The target was a response regulator from Rhizobiaceae, possibly a single domain of that protein.

Target sequence: MKILIVEDRDDKFEDIALVARPSCPQGSSFHRSTTSVSAIDELGRCPWSLLLLDMSIDIRSGKVNVARGGHANLGGLDIIEYLYLFEVSLPTIIITGFDYFEAARSEERMTELVGLDKIAATAAAKIGKNFLGVVRYQDTGWRDDLQSLIMNWRA

Starting minibinder sequence: MTDAERDRMARDLARRVVAKMQADNLAHLMPMPERVFRIQYGHELTLYRRGGHVVAYTIRALPR

Backbone model:
């Protein structure tokens, strides 16, 4: 099984991998992308079995999209949109450290805060049954939550 | 899968992708400005846009 982890923070990636490796089937391979552009390229190269997706990744390496009215970058939404548009059937778990996100709207001057429930609803609308759930990285039980979602997927 | 079957599958996929992108709600919600995408079946999709709307596209098989 090929597992893609999309996460740009090294410490968060290591924490996620420590849970995912023992939870996935034996012989699973784990791969990392750190931006939405690089993740989308990897998703087009071959079939994947599971996506572990941080919503707050950058679009491109080393850039913050400030032209859209601040740090609004839910680069993970680009990846969800890619799965929908390109008909990639890929079970996806969202892993996030925030309850609210800054999102820039085109031609808006104020930052809009987007709640996690809206992000979850967007993912469910775009990828349907492939949306396995959300793990809140700051919650005390996040490791057990992630393990449970992975175990349910593999069952 | 033969090369001919792979090419047909890629053409059909590209047609569906572009149709979704051309729908008004998807055109306004698509955050991806990229013009070149690797797609399934070992193909590359190139988009041509005017004013943010896809007006044409091409696909090509990638070397294996």
């Amino acid at each position: 099984m090929k597992i893609l982890i999309v996460e740009d923070r090294d410490d968060k990636f290591e924490d996620i991998a420590l849970v995912a490796r023992p939870s996935c089937p034996q012989g699973s391979s784990f791969h990392r992308s750190t931006t939405s552009v690089s993740a989308i390229d990897e998703l087009g190269r071959c079939p994947w079995s599971l996506l572990l997706l941080d919503m707050s990744i950058d679009i491109r390496s080393g850039k913050v999209n400030v032209a859209r009215g601040g740090h609004a970058n839910l680069g993970g939404l680009d990846i969800i949109e890619y799965l929908y548009l390109f008909e990639v059937s890929l079970p996806t778990i969202i892993i996030t450290g925030f309850d609210y996100f800054e999102a820039a709207r085109s031609e808006e001057r104020m930052t809009e805060l987007v709640g996690l429930d809206k992000i979850a609803a967007t993912a469910a609308a775009k990828i349907g049954k492939n949306f396995l759930g959300v793990v809140r990285y700051q919650d005390t039980g996040w490791r057990d939550d992630l393990q449970s979602l992975i175990m349910n997927w593999r069952a | 899968m033969t090369d001919a079957e792979r090419d047909r599958m890629a053409r059909d996929l590209a047609r569906r992708v572009v149709a979704k992108m051309q729908a008004d709600n998807l055109a306004h919600l698509m955050p991806m400005p990229e013009r070149v995408f690797r797609i399934q079946y070992g193909h590359e999709l190139t988009l041509y846009r005017r004013g943010g709307h896809v007006v044409a596209y091409t696909i090509r098989a990638l070397p294996r």

All structures and effects on binding described here were predicted computationally, not measured in the laboratory.

The first candidate changed binder valine 36 to threonine and far outperformed the starting design in silico. The starting binder could not be placed reliably on the target, whereas this one adopted a defined pose. Thr36 itself made no consistent contact with the target, so the contacts did not explain the gain. This candidate became the working design.

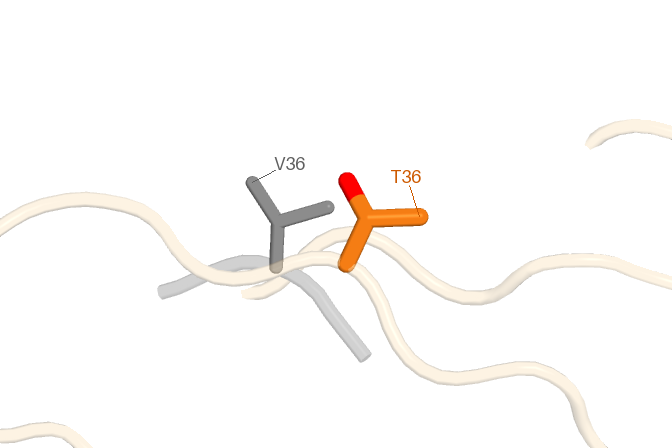
Binder valine 36 to threonine, with the old side chain in gray and the new in orange; target residues, blue in close-ups, were too distant to be drawn here. In every panel, a dashed line is a polar contact in that particular model; a bond that most other predictions lack is treated as absent in the text.

Changing binder lysine 20 to arginine was predicted to be strongly deleterious, and lysine was retained. Both side chains hydrogen-bonded to the backbone of target Tyr84 and Leu85, packed against those residues and formed a salt bridge with target Glu87. With arginine, however, binder Asp24 lost its salt bridge to target Lys126, and binder Pro31 left target Arg60. Arg20 also packed against target Glu87 while binder Arg16 ceased to, suggesting that the larger guanidinium group disturbed its neighbors despite conserving the charge.

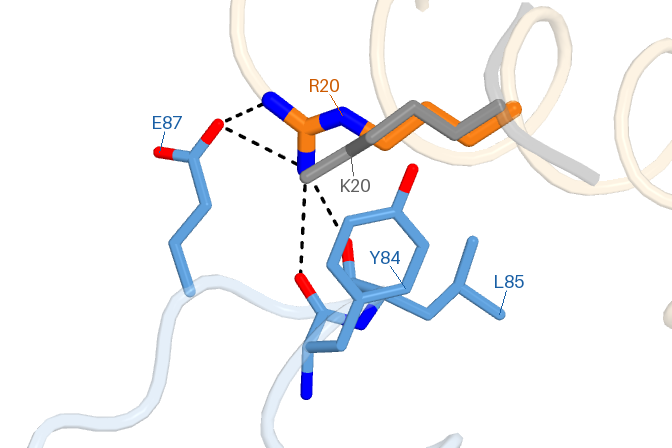
Binder lysine 20 to arginine, with target Tyr84, Leu85 and Glu87.

The next candidate combined binder arginine 16 to lysine with arginine 35 to leucine, and predicted affinity fell sharply. In the working design, Arg16 formed a salt bridge with target Glu87, while Arg35 paired with target Asp41 and hydrogen-bonded to the backbone of target Val37. The candidate had no reliable pose and was discarded. A leucine side chain cannot supply the polar interactions of Arg35, but either substitution could have caused the loss.

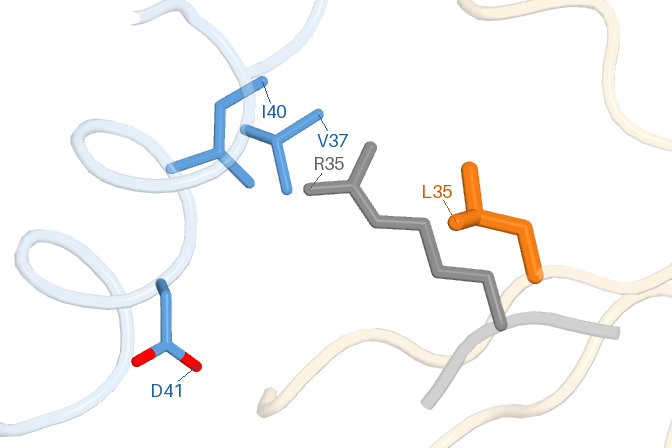
Binder arginine 35 to leucine, with target Val37, Ile40 and Asp41.

With binder methionine 32 changed to isoleucine, the design was predicted to bind much more weakly and was not kept. Either residue only grazed target Arg60. Elsewhere, binder Asp24 lost its salt bridge to target Lys126, and binder Arg35 lost its hydrogen bond to target Val37. The effect therefore appeared indirect, perhaps because a β-branched side chain altered how the binder's second helix sat.

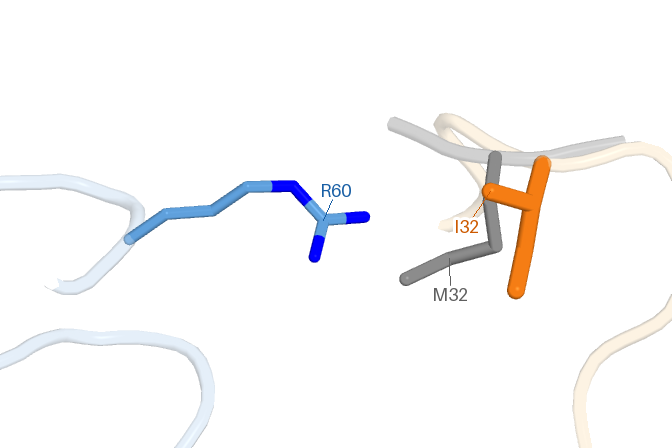
Binder methionine 32 to isoleucine, with target Arg60.

Binder phenylalanine 37 to leucine, together with arginine 38 to lysine, underperformed by a wide margin in silico and was rejected. Phe37 had rested on a hydrophobic patch formed by target Ile40, Tyr82 and Phe86, and Arg38 had lain against target Gly44. The candidate could not be positioned with confidence. Leucine may have covered the patch less well than an aromatic ring, although its effect was not separated from that of the lysine.

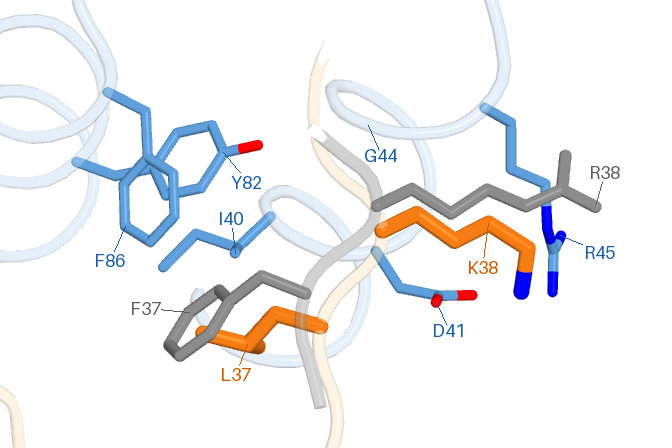
Binder phenylalanine 37 to leucine and arginine 38 to lysine, with target Ile40, Gly44, Tyr82, Phe86 and nearby residues.

Pairing binder lysine 20 to tryptophan with arginine 38 to serine greatly decreased predicted affinity, and neither was kept. No dependable complex emerged. Tryptophan could not reproduce the salt bridge from Lys20 to target Glu87, and serine had less reach toward target Gly44. Either change may have contributed.

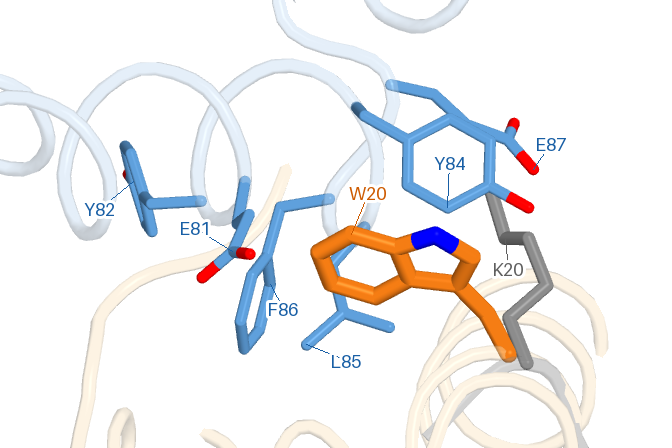
Binder lysine 20 to tryptophan, laid onto the earlier design's pose, with target Tyr84, Leu85, Glu87 and their neighbors.

A candidate carrying binder histidine 28 to arginine and phenylalanine 37 to valine was predicted to bind far more weakly and was set aside. His28 had hydrogen-bonded to target Glu81, and Phe37 had occupied the hydrophobic patch. Without them, the binder's placement became uncertain. Valine was plausibly too small to replace the ring, but the substitutions were tested only together.

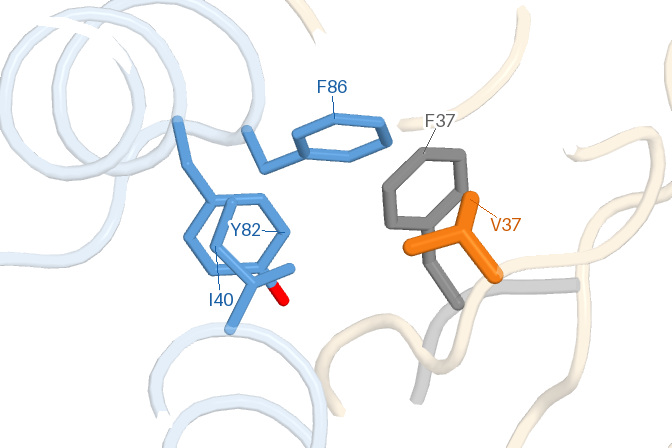
Binder phenylalanine 37 to valine, with target Ile40, Tyr82 and Phe86.

When binder glutamine 40 was changed to glutamate, predicted affinity fell, so glutamine stayed. Gln40 had hydrogen-bonded to the backbone of target Phe86 and Glu87, whereas Glu40 made no persistent contact. Glutamate lacks the amide donor and may also have been repelled by target Glu87. The backbone of binder Pro31 gained a hydrogen bond to target Arg60, but binder Asp24 lost its pairing with target Lys126.

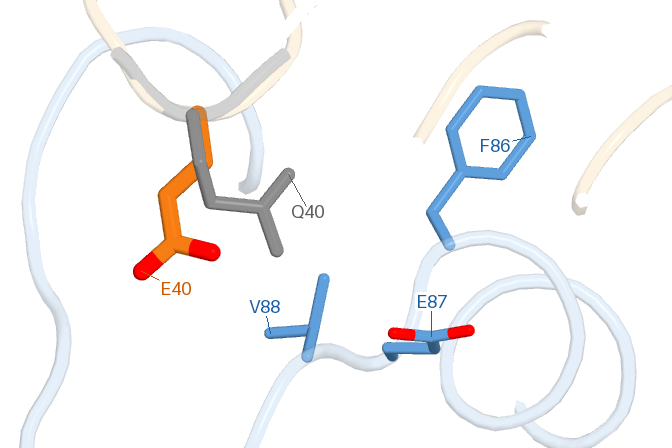
Binder glutamine 40 to glutamate, with target Phe86, Glu87 and Val88.

The substitution of binder leucine 26 to lysine was predicted to be highly deleterious and was dropped. Leu26 had nestled against target Glu81, Tyr84 and Leu85; lysine found no stable partner, and the pose shifted. Binder Met21 and Met32 gained packing, but binder Val17, Asp24 and Leu29 lost contacts with target Leu85, Lys126 and Asp78, respectively. Binder Arg38 also approached the like-charged target Arg45. The site appeared to favor nonpolar packing despite the nearby glutamate.

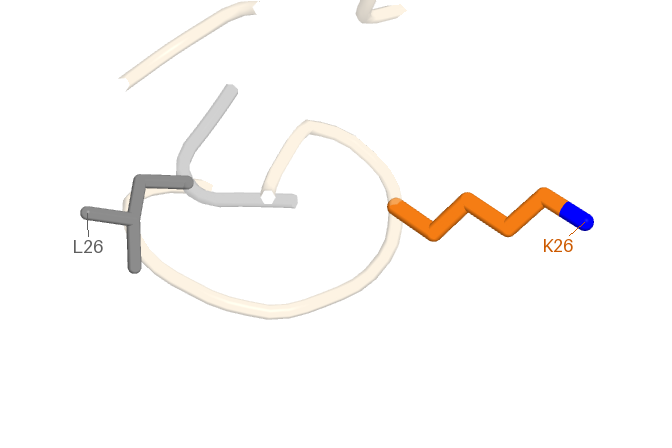
Binder leucine 26 to lysine, with the old binder laid onto the new pose and no target residue near enough to be drawn.

Binder phenylalanine 37 to glutamine, made alone, greatly underperformed in silico and was not adopted. Replacing the ring that met target Ile40, Tyr82 and Phe86 with a polar amide left no well-defined pose. This candidate isolated the importance of Phe37. Together with the leucine and valine candidates, it suggested that the patch favored a large aromatic side chain.

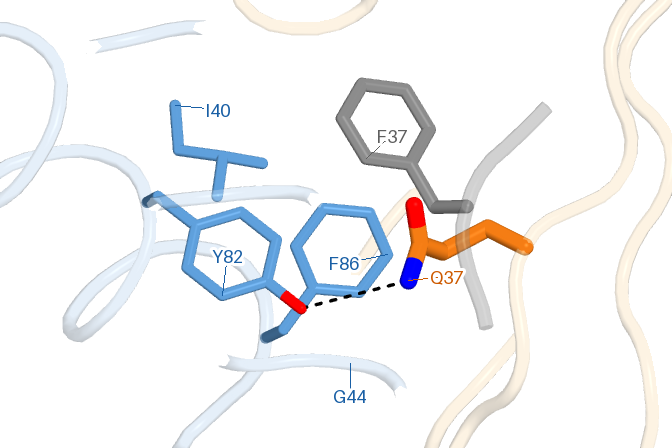
Binder phenylalanine 37 to glutamine, with target Ile40, Gly44, Tyr82 and Phe86.

The next candidate combined binder proline 33 to valine with threonine 36 to valine, and predicted affinity rose. Neither old residue had consistently touched the target, but Val33 packed against target Phe86, and Val36 against target Tyr82 and Phe86. The pose shifted: binder Leu13 moved from target Glu87 to Phe86, and binder Met32 reached target Ile40 and Tyr82. Meanwhile, binder Leu26 left target Tyr84, and binder His28 lost its hydrogen bond to target Glu81.

Fuller burial of the target's aromatic rings was a plausible explanation. Valine 36 had also been present in the starting design, so its value seemed to depend on context, perhaps on removal of the helix-distorting proline. This candidate became the working design.

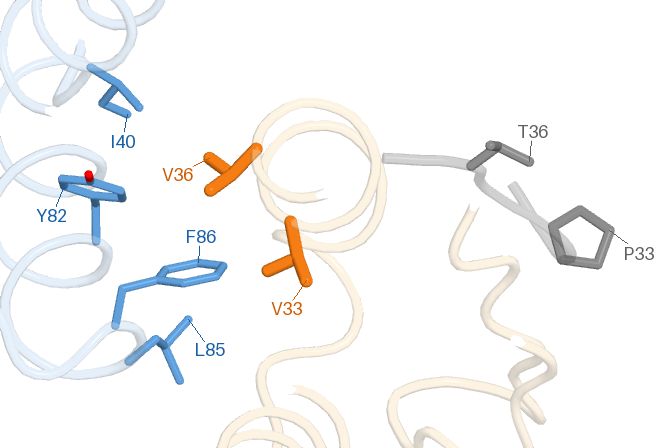
Binder proline 33 to valine and threonine 36 to valine, with the old binder laid onto the new pose beside target Ile40, Tyr82, Leu85 and Phe86.

Changing binder valine 36 to isoleucine and glutamine 40 to phenylalanine decreased predicted affinity steeply, and both were discarded. Ile36 kept valine's partners and added target Ile40. Phe40 lay against target Asp41, Gly44 and Arg45, giving up glutamine's hydrogen bonds to target Tyr82 and the backbone of target Ile40. Binder Arg35 also stopped packing against target Val37. Extra bulk may have crowded this partly charged surface, though neither substitution was tested alone.

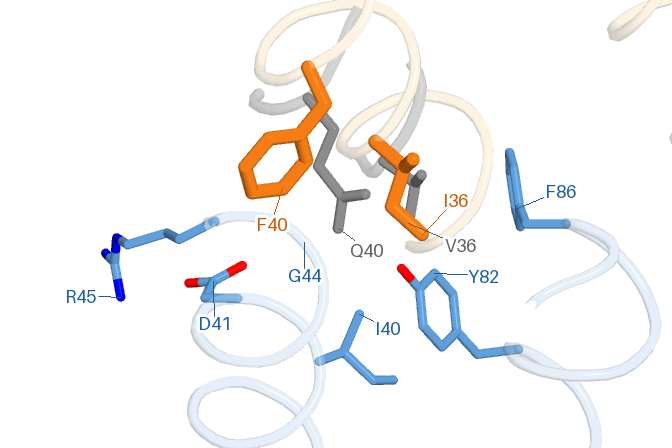
Binder valine 36 to isoleucine and glutamine 40 to phenylalanine, with target Ile40, Asp41, Gly44, Arg45, Tyr82 and Phe86.

Binder alanine 23 to arginine was predicted to be neutral and was not carried forward. Alanine had no lasting contact with the target, while arginine reached from the first helix to hydrogen-bond with target Tyr84. That bond may only have offset the cost of ordering a long, well-solvated side chain.

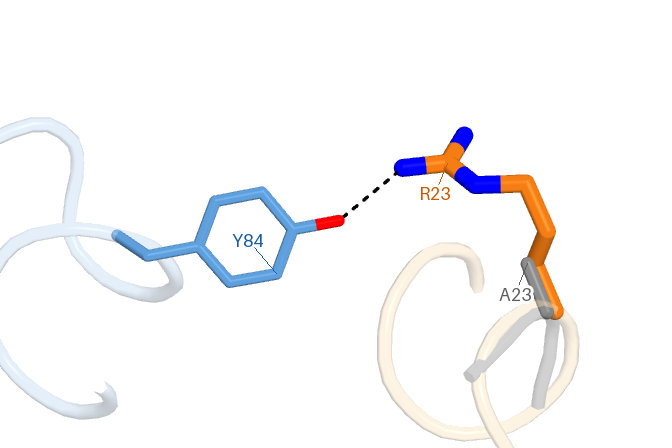
Binder alanine 23 to arginine, with target Tyr84.

With binder leucine 13 changed to phenylalanine and arginine 16 to tryptophan, the candidate was predicted to bind much more weakly and was rejected. Phe13 met target Phe86, as leucine had. Trp16 still lay against target Glu87 but offered a hydrogen bond in place of the salt bridge, and binder Leu26 lost contact with target Glu81. The missing charge, the added bulk or both could have been responsible.

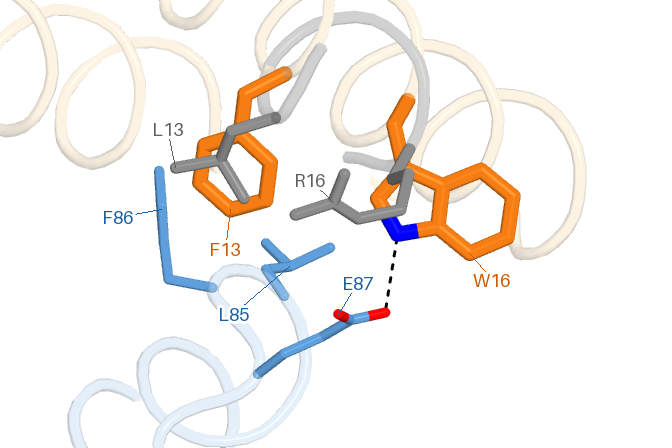
Binder leucine 13 to phenylalanine and arginine 16 to tryptophan, with target Leu85, Phe86 and Glu87.

Binder glycine 51 to arginine, together with alanine 56 to serine, outperformed the working design in silico and replaced it. Position 51 lay in a loop and position 56 in the second strand, and neither engaged the target consistently before or after. The contacts thus left the improvement unexplained, and it could not be assigned to either substitution.

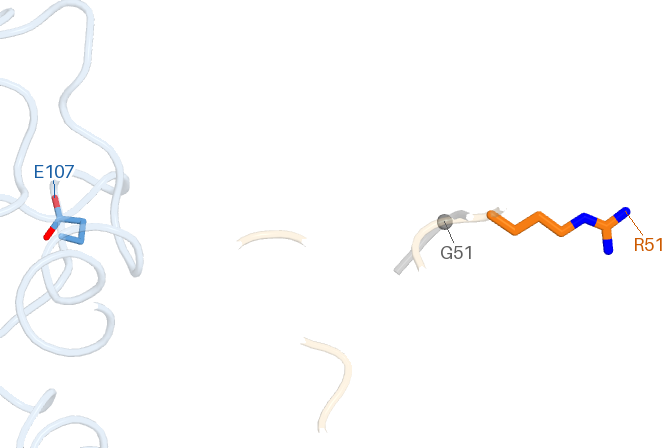
Binder glycine 51 to arginine, with target Glu107.

Changing binder leucine 29 to methionine left predicted affinity essentially unchanged, and leucine was retained. Methionine kept the contact with target Glu81 and extended to target Asp78 and Leu85. Binder Leu26 regained target Tyr84, His28 regained target Glu81, and Met32 reached target Val37. However, binder Met32 and Gln40 no longer packed against target Tyr82, so the gains and losses may have canceled.

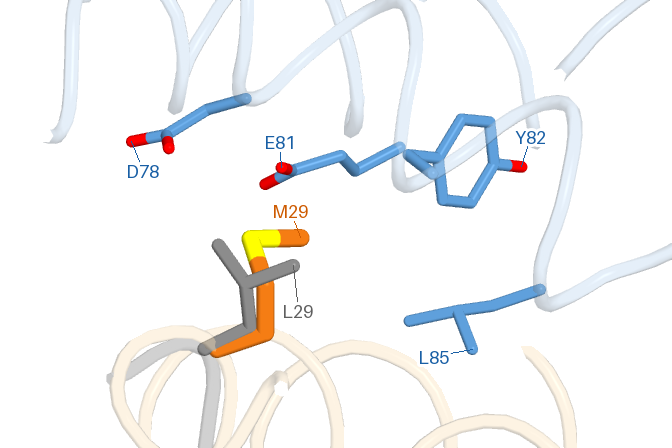
Binder leucine 29 to methionine, with the old binder laid onto the new pose beside target Asp78, Glu81, Tyr82 and Leu85.

The substitution of binder glutamine 40 to leucine was predicted to be neutral, leaving the working design in place. Leucine preserved packing against target Gly44 but lost the interactions with target Ile40 and Tyr82. Glutamine's hydrogen bonds therefore appeared dispensable in this pose, and their loss alone was unlikely to explain the phenylalanine candidate. An uncharged side chain of moderate size seemed sufficient.

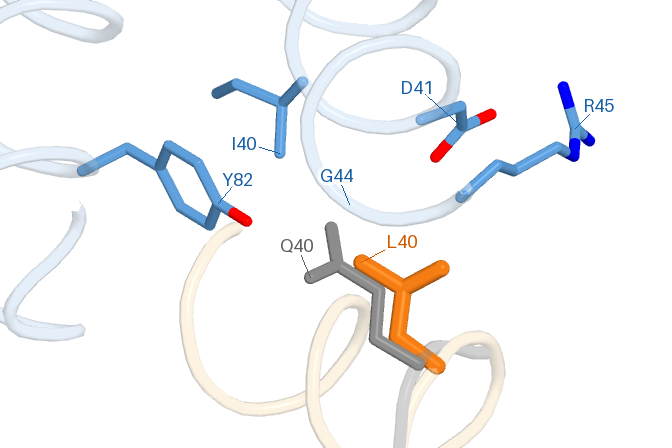
Binder glutamine 40 to leucine, with target Ile40, Asp41, Gly44, Arg45 and Tyr82.

When binder valine 17 was changed to tryptophan, predicted affinity fell substantially, and the candidate was discarded. Valine had touched both target Leu85 and Phe86, whereas tryptophan kept only Phe86. Binder Leu13, Arg16 and Leu26 also lost packing against target Phe86, Glu87 and Leu85, respectively. The indole was probably too large for the space and displaced its neighbors.

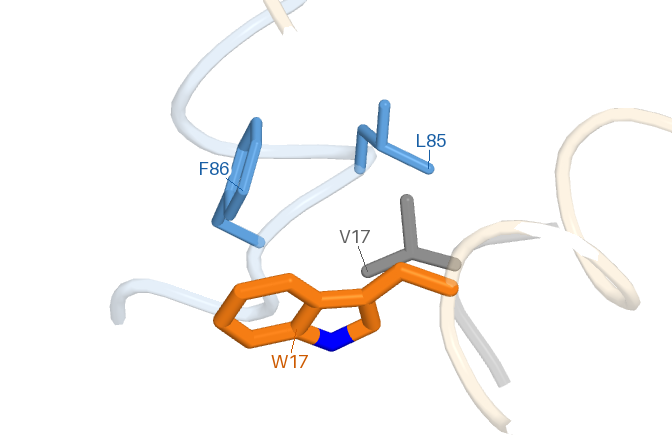
Binder valine 17 to tryptophan, with target Leu85 and Phe86.

The best design overall carried proline 33 to valine, glycine 51 to arginine and alanine 56 to serine, with position 36 restored to valine. It far outperformed the starting design in silico, and its interface was predicted with confidence.

Final sequence: MTDAERDRMARDLARRVVAKMQADNLAHLMPMVERVFRIQYGHELTLYRRRGHVVSYTIRALPR

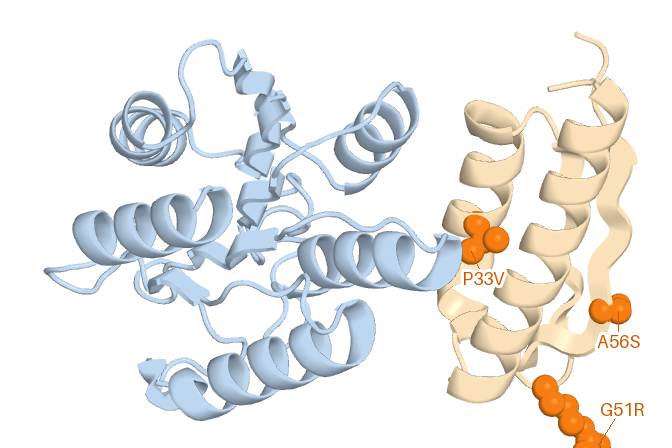
The final complex, with the target in pale blue, the binder in pale orange and side chains that differed from the start as orange spheres.

Overall, the predictions favored a binder that covered target Ile40, Tyr82, Leu85 and Phe86 with closely fitted nonpolar side chains from two helices. On the binder, this meant an aromatic ring at position 37, a compact residue at 17, valines at 33 and 36, leucine at 26 and methionine at 32, supported by Leu13, Met21 and Tyr41. Complementary charges bordered this core: binder Arg16 and Lys20 paired with target Glu87, binder Asp24 with target Lys126, and binder Arg35 with target Asp41. Lysine was preferred to arginine at binder position 20, while position 40 accepted glutamine or leucine.

The predictions disfavored bulk at binder position 17, lysine at 26, isoleucine at 32, glutamate at 40 and loss of the ring at 37. Every candidate that replaced binder Arg16, Lys20 or Arg35 also underperformed in silico, though most carried a second substitution. Additional contacts from binder positions 23 and 29 brought no predicted benefit.